Designing a minibinder for a bacterial PqqD family protein

This site asks a binder to satisfy exposed backbone along a strand, cover hydrophobic side chains and accommodate nearby charges, all at once. The target is a bacterial PqqD family protein, and the binder has 71 residues. Every structure and outcome here is a prediction, with no binding measurements behind it.

Target sequence: MTGTLSLRSTVVAGEGQVSSDIGGEVAILDLKAGTYYGLEGIGARVWELIQQPRRVCEIRDALLEEYEVEPGRCERDLLALFRRMSDEGLVEIRN

Starting binder: QKPSIYDLAAAFRAFPLPLPAEEEEGEGGEFTLEQAAEALRRKLENNGEKLSETEKKFIKALIDALERRLQ

In silico complex, binder last:
């Protein structure tokens, strides 16, 4: 149940973070943990897209339109990114 | 022209800055906006020479965002 992350999953940024967009990068502070993170490049765009709930496949499609990236690589990297972010408590995954 | 990018995992940089869990925060224990801004300012001032330019950029952006919310 909780371990299944797929292209059909919906992802949304968790609550309680402060973030700042700095020209194609984003800094994220988790006020509860007192930990901060940086996202650069395409990762910053992903963070913007998940400020509202979105399916992973929708995020993939947006990235394929905006970036020159091989689709299979995009899917694999995107799933890996969301798994990392979920492990840090930054996102919620809904199936 | 679309930018070329391949390394999404490298695009996510975790800077595990252990802001000390402040003992005064209690059970609901998140940092206030003021506490977070002060902690980040102290890190920038006290450790600035040890920080990469990338990390300093993120810290400054967060301080600015926190201060805007405090106004």
């Amino acid at each position: 149940m909780t371990g299944t992350l797929s292209l059909r999953s919906t992802v949304v940024a968790g609550e309680g973070q402060v973030s700042s967009d700095i020209g194609g990068e984003v800094a994220i502070l988790d006020l509860k943990a007192g930990t901060y993170y940086g996202l650069e490049g395409i990762g910053a765009r992903v963070w913007e897209l998940i400020q509202q709930p979105r399916r992973v496949c929708e995020i993939r499609d947006a990235l394929l339109e905006e970036y020159e990236v091989e689709p299979g690589r995009c899917e694999r990297d995107l799933l890996a990114l969301f798994r990392r972010m979920s492990d840090e408590g930054l996102v919620e995954i809904r199936n | 022209q679309k930018p070329s990018i391949y390394d999404l995992a490298a695009a996510f940089r975790a800077f595990p800055l252990p802001l000390p869990a402040e003992e005064e925060e209690g059970e609901g224990g998140e940092f206030t906006l003021e506490q977070a801004a002060e902690a980040l300012r102290r890190k920038l001032e006290n450790n600035g020479e040890k920080l990469s330019e990338t990390e300093k950029k993120f810290i400054k952006a967060l301080i600015d965002a926190l201060e805007r919310r405090l106004q």

Each candidate makes substitutions in the best design so far, initially the starting binder, and is compared with it.

Problem 1. Binder loop residue F31 touches target L31 and G34, while E55, in the second helix, hydrogen-bonds to target Y36. What does F31W/E55Y do?

Solution. Predicted affinity decreases, and the pair is dropped. Both new residues keep the old contacts, and binder Y6 leaves target R73, but this offers no clear explanation.

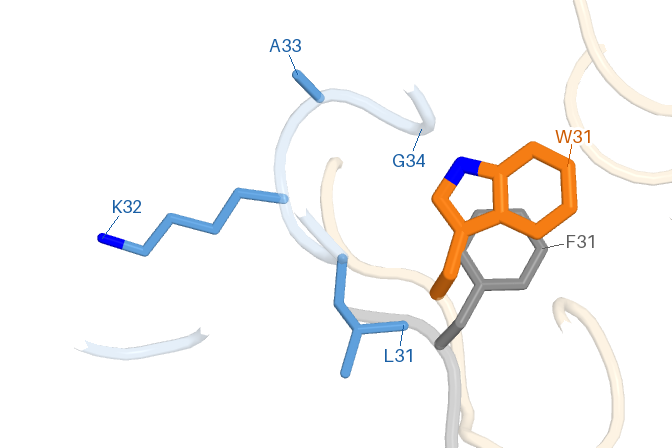
F31W beside target L31 and G34, with the old side chain gray, the new one orange and target residues blue. Dashes in these pictures mark polar contacts in a single prediction; the text follows the consensus of the predictions, so the two can differ.

Problem 2. In the binder's strand, R13 pairs its backbone with target G38, and A14 touches target Y37. How does R13S/A14R fare?

Solution. It is predicted to bind more tightly and becomes the best design so far. S13 keeps the backbone bond, while R14 lies against target T35 and Y37 and forms a salt bridge with E88. That longer, positively charged side chain probably helps, though neither substitution is tested alone.

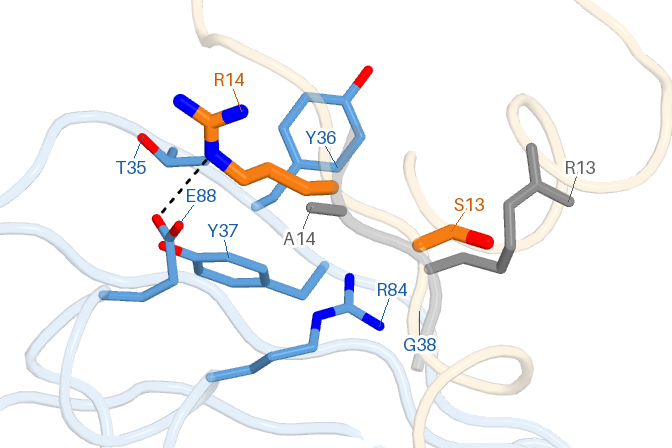
R13S/A14R with target T35, Y37, G38 and E88.

Problem 3. Binder F31 bonds to the backbone of target L31, and K43, in the first helix, hydrogen-bonds to target Y36. What follows from F31Y/K43Q?

Solution. Predicted affinity holds steady, so neither is kept. Y31 preserves the contacts and Q43 loses its bond, suggesting that bond is dispensable.

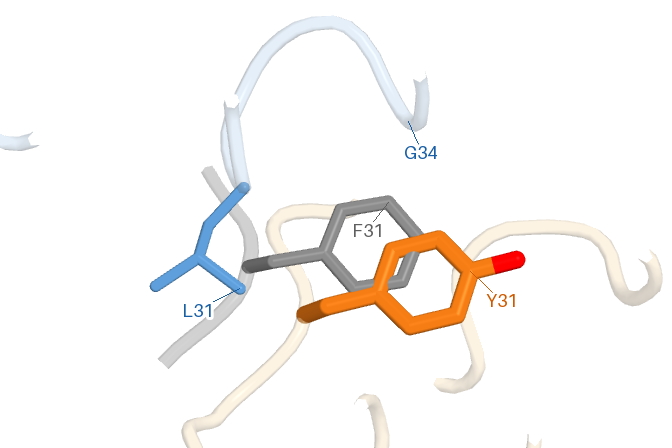
F31Y with target L31 and G34.

Problem 4. Binder P3 grazes target E68, and P16 grazes target G34, T35 and Y36. Does P3R/P16L matter?

Solution. The candidate performs comparably in silico and is set aside. R3 gains a backbone bond to target E66 and touches Y67, while L16 stays peripheral. Losses elsewhere, including binder A9's bond to target R84, may cancel the gain.

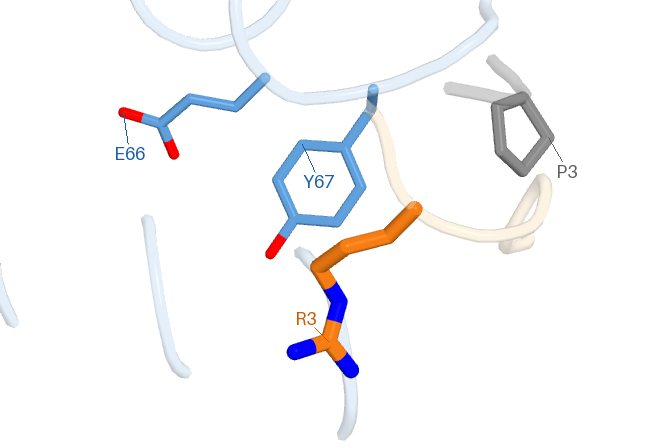
P3R with target E66 and Y67, the old binder overlaid on the new pose.

Problem 5. Binder loop residue E30 touches target K32, and I59, in the second helix, rests on target Y36. What about E30D/I59Y?

Solution. The modelled interface deteriorates sharply, and the pair is discarded. Both positions keep their partners, but binder L40, K43 and E55 all lose target Y36. The bulky new tyrosine plausibly crowds this cluster.

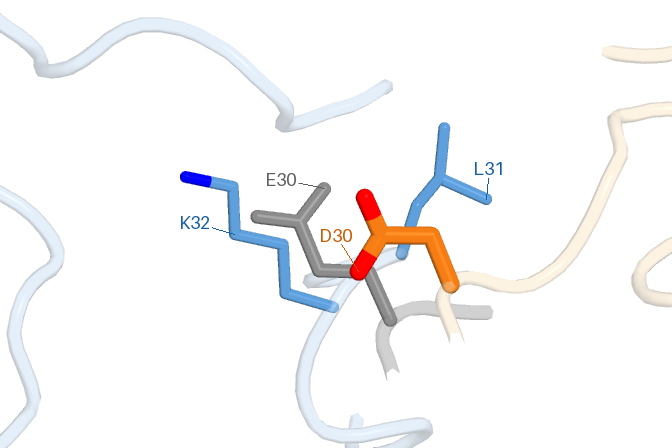
E30D with target L31 and K32.

Problem 6. Binder F15 pairs with target Y36, while L17 bonds to target G34 and touches L29 and Y36. What does F15A/L17M do?

Solution. Predicted binding is essentially unchanged, and the pair is not adopted. The strand apparently slides: binder M17 takes over pairing with target Y36, and binder L19 with target G34. These replacements may offset lost backbone bonds to target G38 and E40.

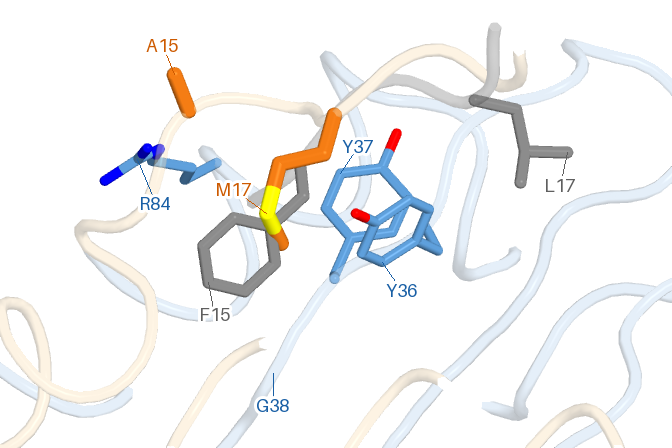
F15A/L17M with target Y36, Y37 and R84, the old binder overlaid on the new pose.

Problem 7. Binder loop residue Y6 skims target R73 and D77, and L62, in the second helix, covers target A27, I28, L29 and Y36. How does Y6P/L62V compare?

Solution. It is predicted to bind much more weakly and is dropped. V62 reaches only target L29, and binder F31 loses its backbone bond. Valine probably underfills the hydrophobic patch, although the proline may contribute.

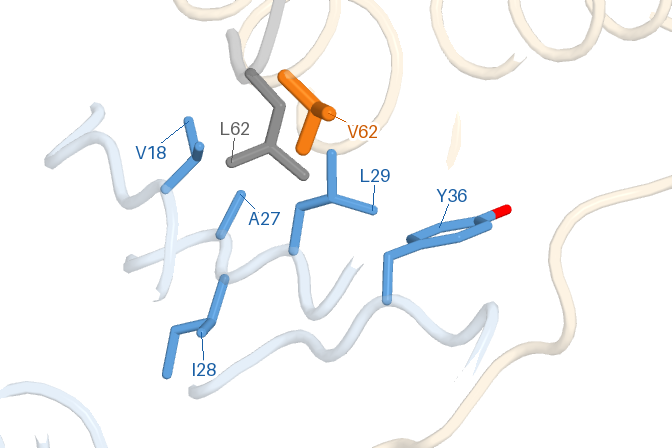
L62V with target A27, I28, L29 and Y36.

Problem 8. Binder loop residue I5 touches target I42 and V69, and L66, in the second helix, touches target V18 and L29. What is the effect of I5M/L66Q?

Solution. The pair is predicted to diminish binding and is not kept. M5 adds target C74 and a backbone bond to E68, but Q66 loses target V18. Polar glutamine may suit this greasy surface poorly.

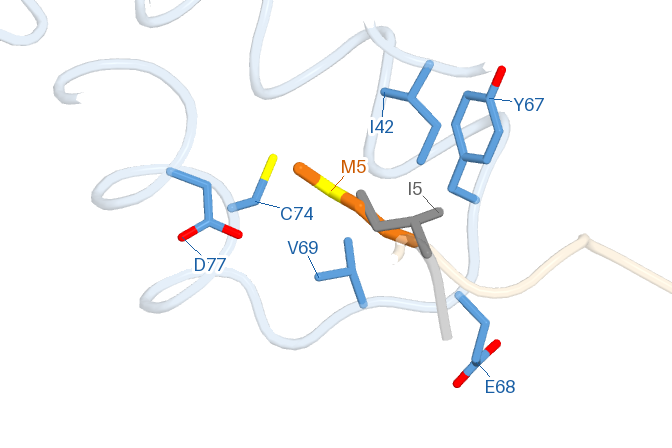
I5M with target I42, E68, V69 and C74.

Problem 9. In the binder's second helix, T54 brushes target E40, while K57 touches target I22 and forms a salt bridge with E25. What does T54S/K57R bring?

Solution. Predicted affinity increases, and both substitutions are carried forward. S54 hydrogen-bonds to target E40, and R57 keeps the salt bridge but leaves I22. Binder F58 also reaches target E40, and binder K2 engages target L64 and E65. A better fit to the acidic patch is a plausible cause, with credit belonging to the pair.

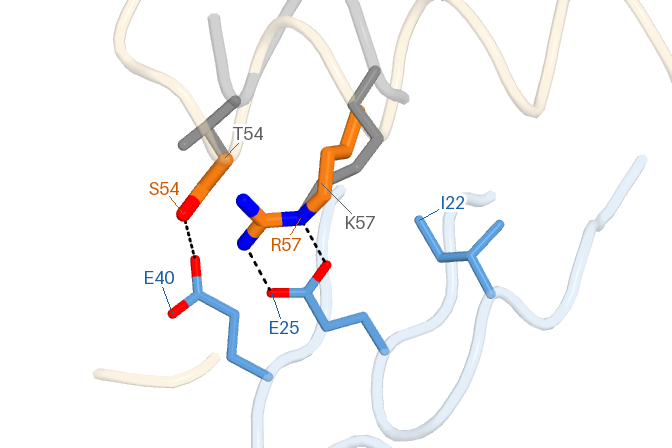
T54S/K57R with target I22, E25 and E40.

Problem 10. Binder I5 sits on target I42 and V69, and S54 bonds to target E40. How does I5V/S54H perform?

Solution. It underperforms in silico and is discarded. Yet V5 adds target Y67 and E68, and H54 bonds to both target E25 and E40. These contacts do not explain the decline.

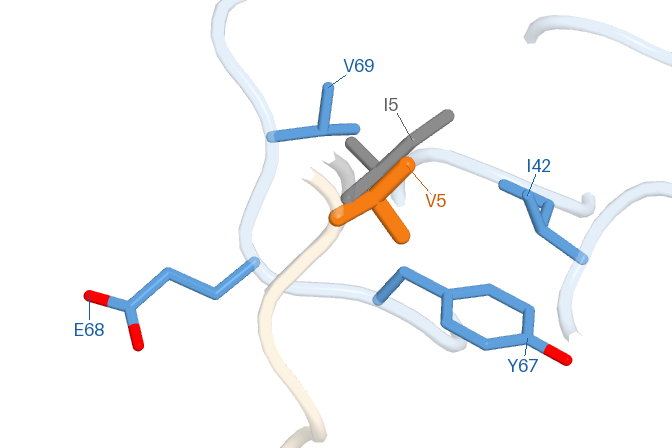
I5V with target I42, Y67, E68 and V69.

Problem 11. Binder Y6 has a backbone bond to target R73, and binder A65, in the second helix, skims target V18, S19 and S20. What comes of Y6N/A65E?

Solution. The modelled interface is about as good, so neither is retained. N6 keeps the bond, which presumably needs no ring, and the new glutamate touches target V18.

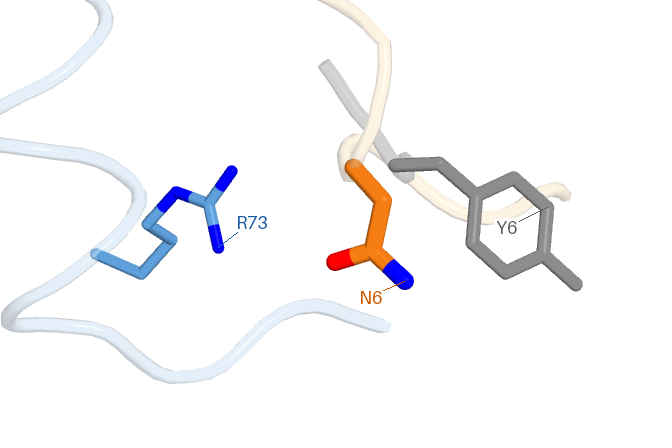
Y6N with target R73.

Problem 12. Binder loop residues A9 and F31 make backbone bonds to target R84 and L31, respectively. What does A9E/F31Y do?

Solution. Predicted affinity stays level, and the pair is left behind. Both bonds survive, probably because these side chains leave the backbone in place.

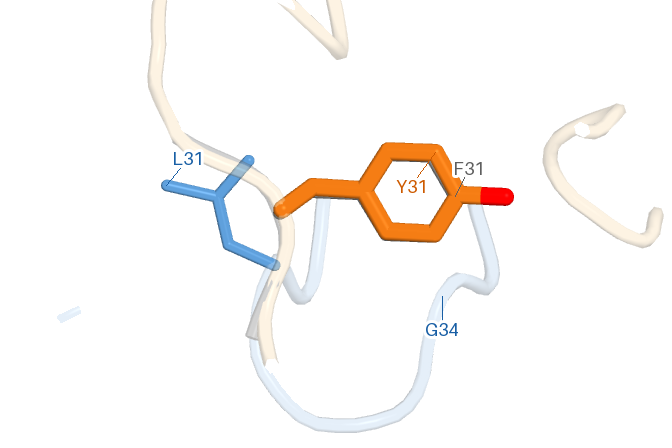
F31Y beside target L31 and G34.

Problem 13. In the binder's first helix, L33 grazes target V18 and L31, and K43 bonds to target Y36. How does L33E/K43Q fare?

Solution. It is predicted to bind similarly and is not adopted. E33 and Q43 make only glancing contact, suggesting that both positions are peripheral.

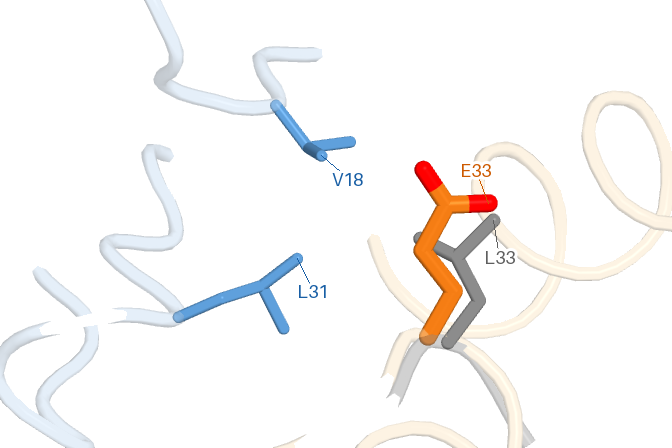
L33E with target V18 and L31.

Problem 14. Binder F31 touches target L31 and G34, and binder A65 lies near target V18. What happens with F31Y/A65E?

Solution. Predicted binding shows no real change, and neither is kept. Y31 holds its contacts and the glutamate meets target V18, so both sites seem tolerant of these more polar residues.

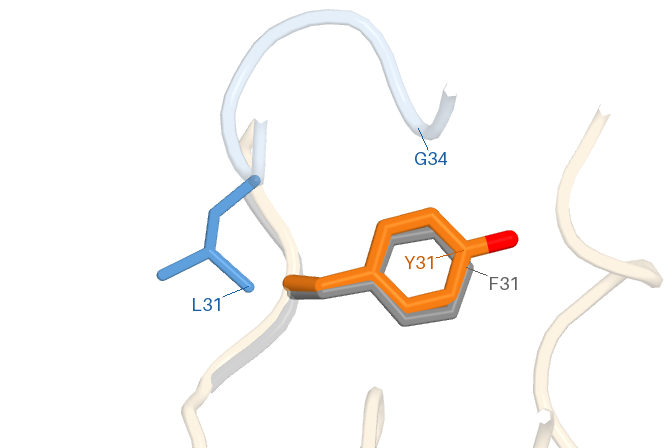
F31Y next to target L31 and G34.

Problem 15. Binder E55 bonds to target Y36, and binder L66 covers target V18 and L29. What does E55Q/L66A do?

Solution. Predicted affinity decreases, so the pair is dropped. Neither new residue holds a lasting contact, and binder K43 also releases target Y36. Lost hydrophobic cover would fit the L66Q result, but the lost hydrogen bonds may matter too.

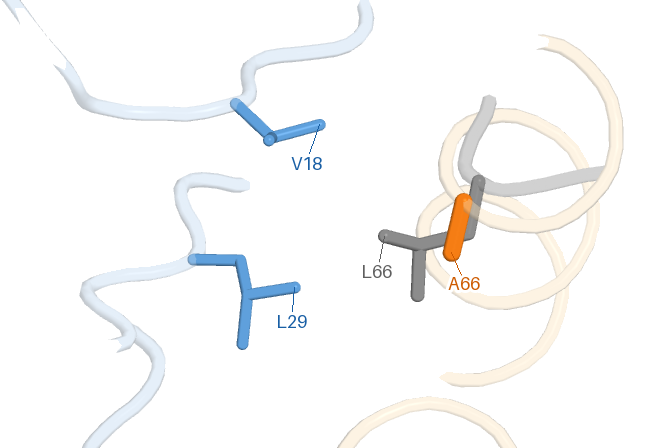
L66A with target V18 and L29.

Problem 16. Binder R14 forms a salt bridge with target E88, and F58, in the second helix, spans target I22, E25, A27, G38 and E40. How does R14Q/F58S compare?

Solution. The modelled interface deteriorates, and the pair is discarded. Q14 makes a neutral hydrogen bond to target E88, and S58 hardly reaches the surface. Losing the charge, the ring or both could be responsible.

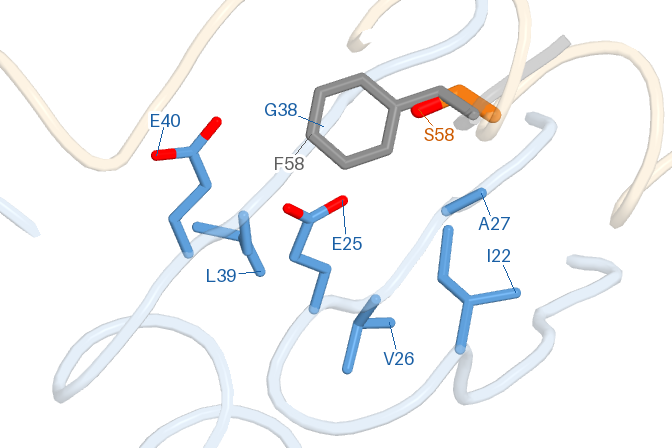
F58S with target I22, E25, A27, G38 and E40.

Problem 17. Binder Q1 has no consistent partner, while R14 contacts target T35, Y37 and E88. What follows from Q1Y/R14H?

Solution. The candidate is predicted to bind more weakly and is not kept. Neither new residue engages the target steadily, and backbone bonds to target G38 and E40 disappear. Arginine may help hold the strand in place.

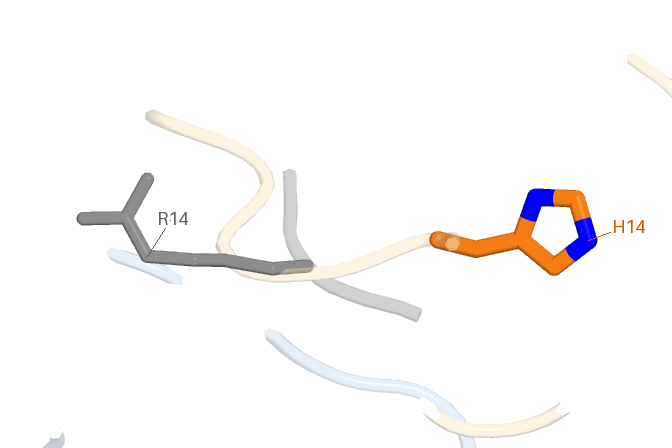
R14H, with the old binder overlaid on the new pose.

Problem 18. Binder A9 bonds to target R84, and L62 covers target A27, I28, L29 and Y36. What is the effect of A9I/L62H?

Solution. It underperforms badly in silico and is dropped. No reliable binding geometry emerges, so new contacts cannot be assigned. A polar ring on the hydrophobic patch is a likely culprit, though A9I may contribute.

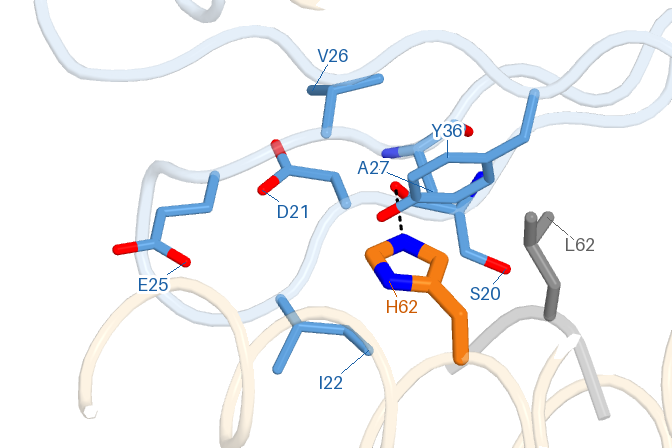
L62H with target I22, A27 and Y36.

The best design overall is candidate 9, which carries R13S/A14R/T54S/K57R. It is predicted to bind much more tightly than the starting binder, with a confidently modelled interface.

Final binder: QKPSIYDLAAAFSRFPLPLPAEEEEGEGGEFTLEQAAEALRRKLENNGEKLSESEKRFIKALIDALERRLQ

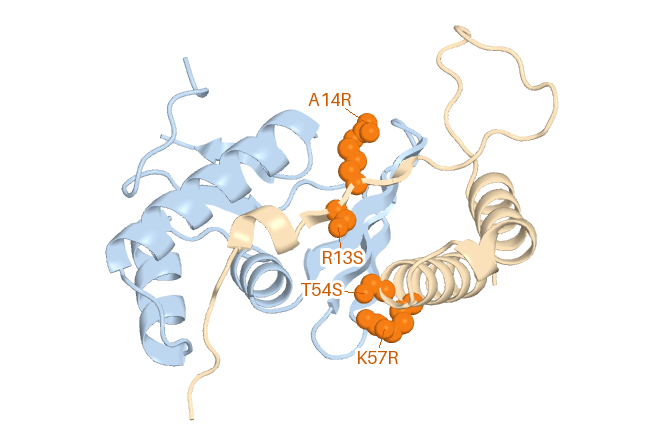
The final complex, with the target pale blue, the binder pale orange and side chains that differ from the start as orange spheres.

The predictions favor a binder that pairs its backbone with target G34, Y36, G38 and E40 and covers the hydrophobic surfaces alongside. Binder F12, never varied here, sits among target Y37, L39, L81, M85 and L90. The second helix appears to need an aromatic ring at 58, isoleucine at 59 and leucines at 62 and 66. For the target's acidic residues, the favored binder partners are R14 for E88, S54 for E40 and R57 for E25, while binder E55 bonds to target Y36.

Binder positions 33, 43 and 65 look permissive, and 31 accepts tyrosine. Since all substitutions come in pairs, individual preferences remain inferences. The predictions argue against small or polar residues at binder 58, 62 and 66, a bulky ring at 59, and giving up the arginine at 14.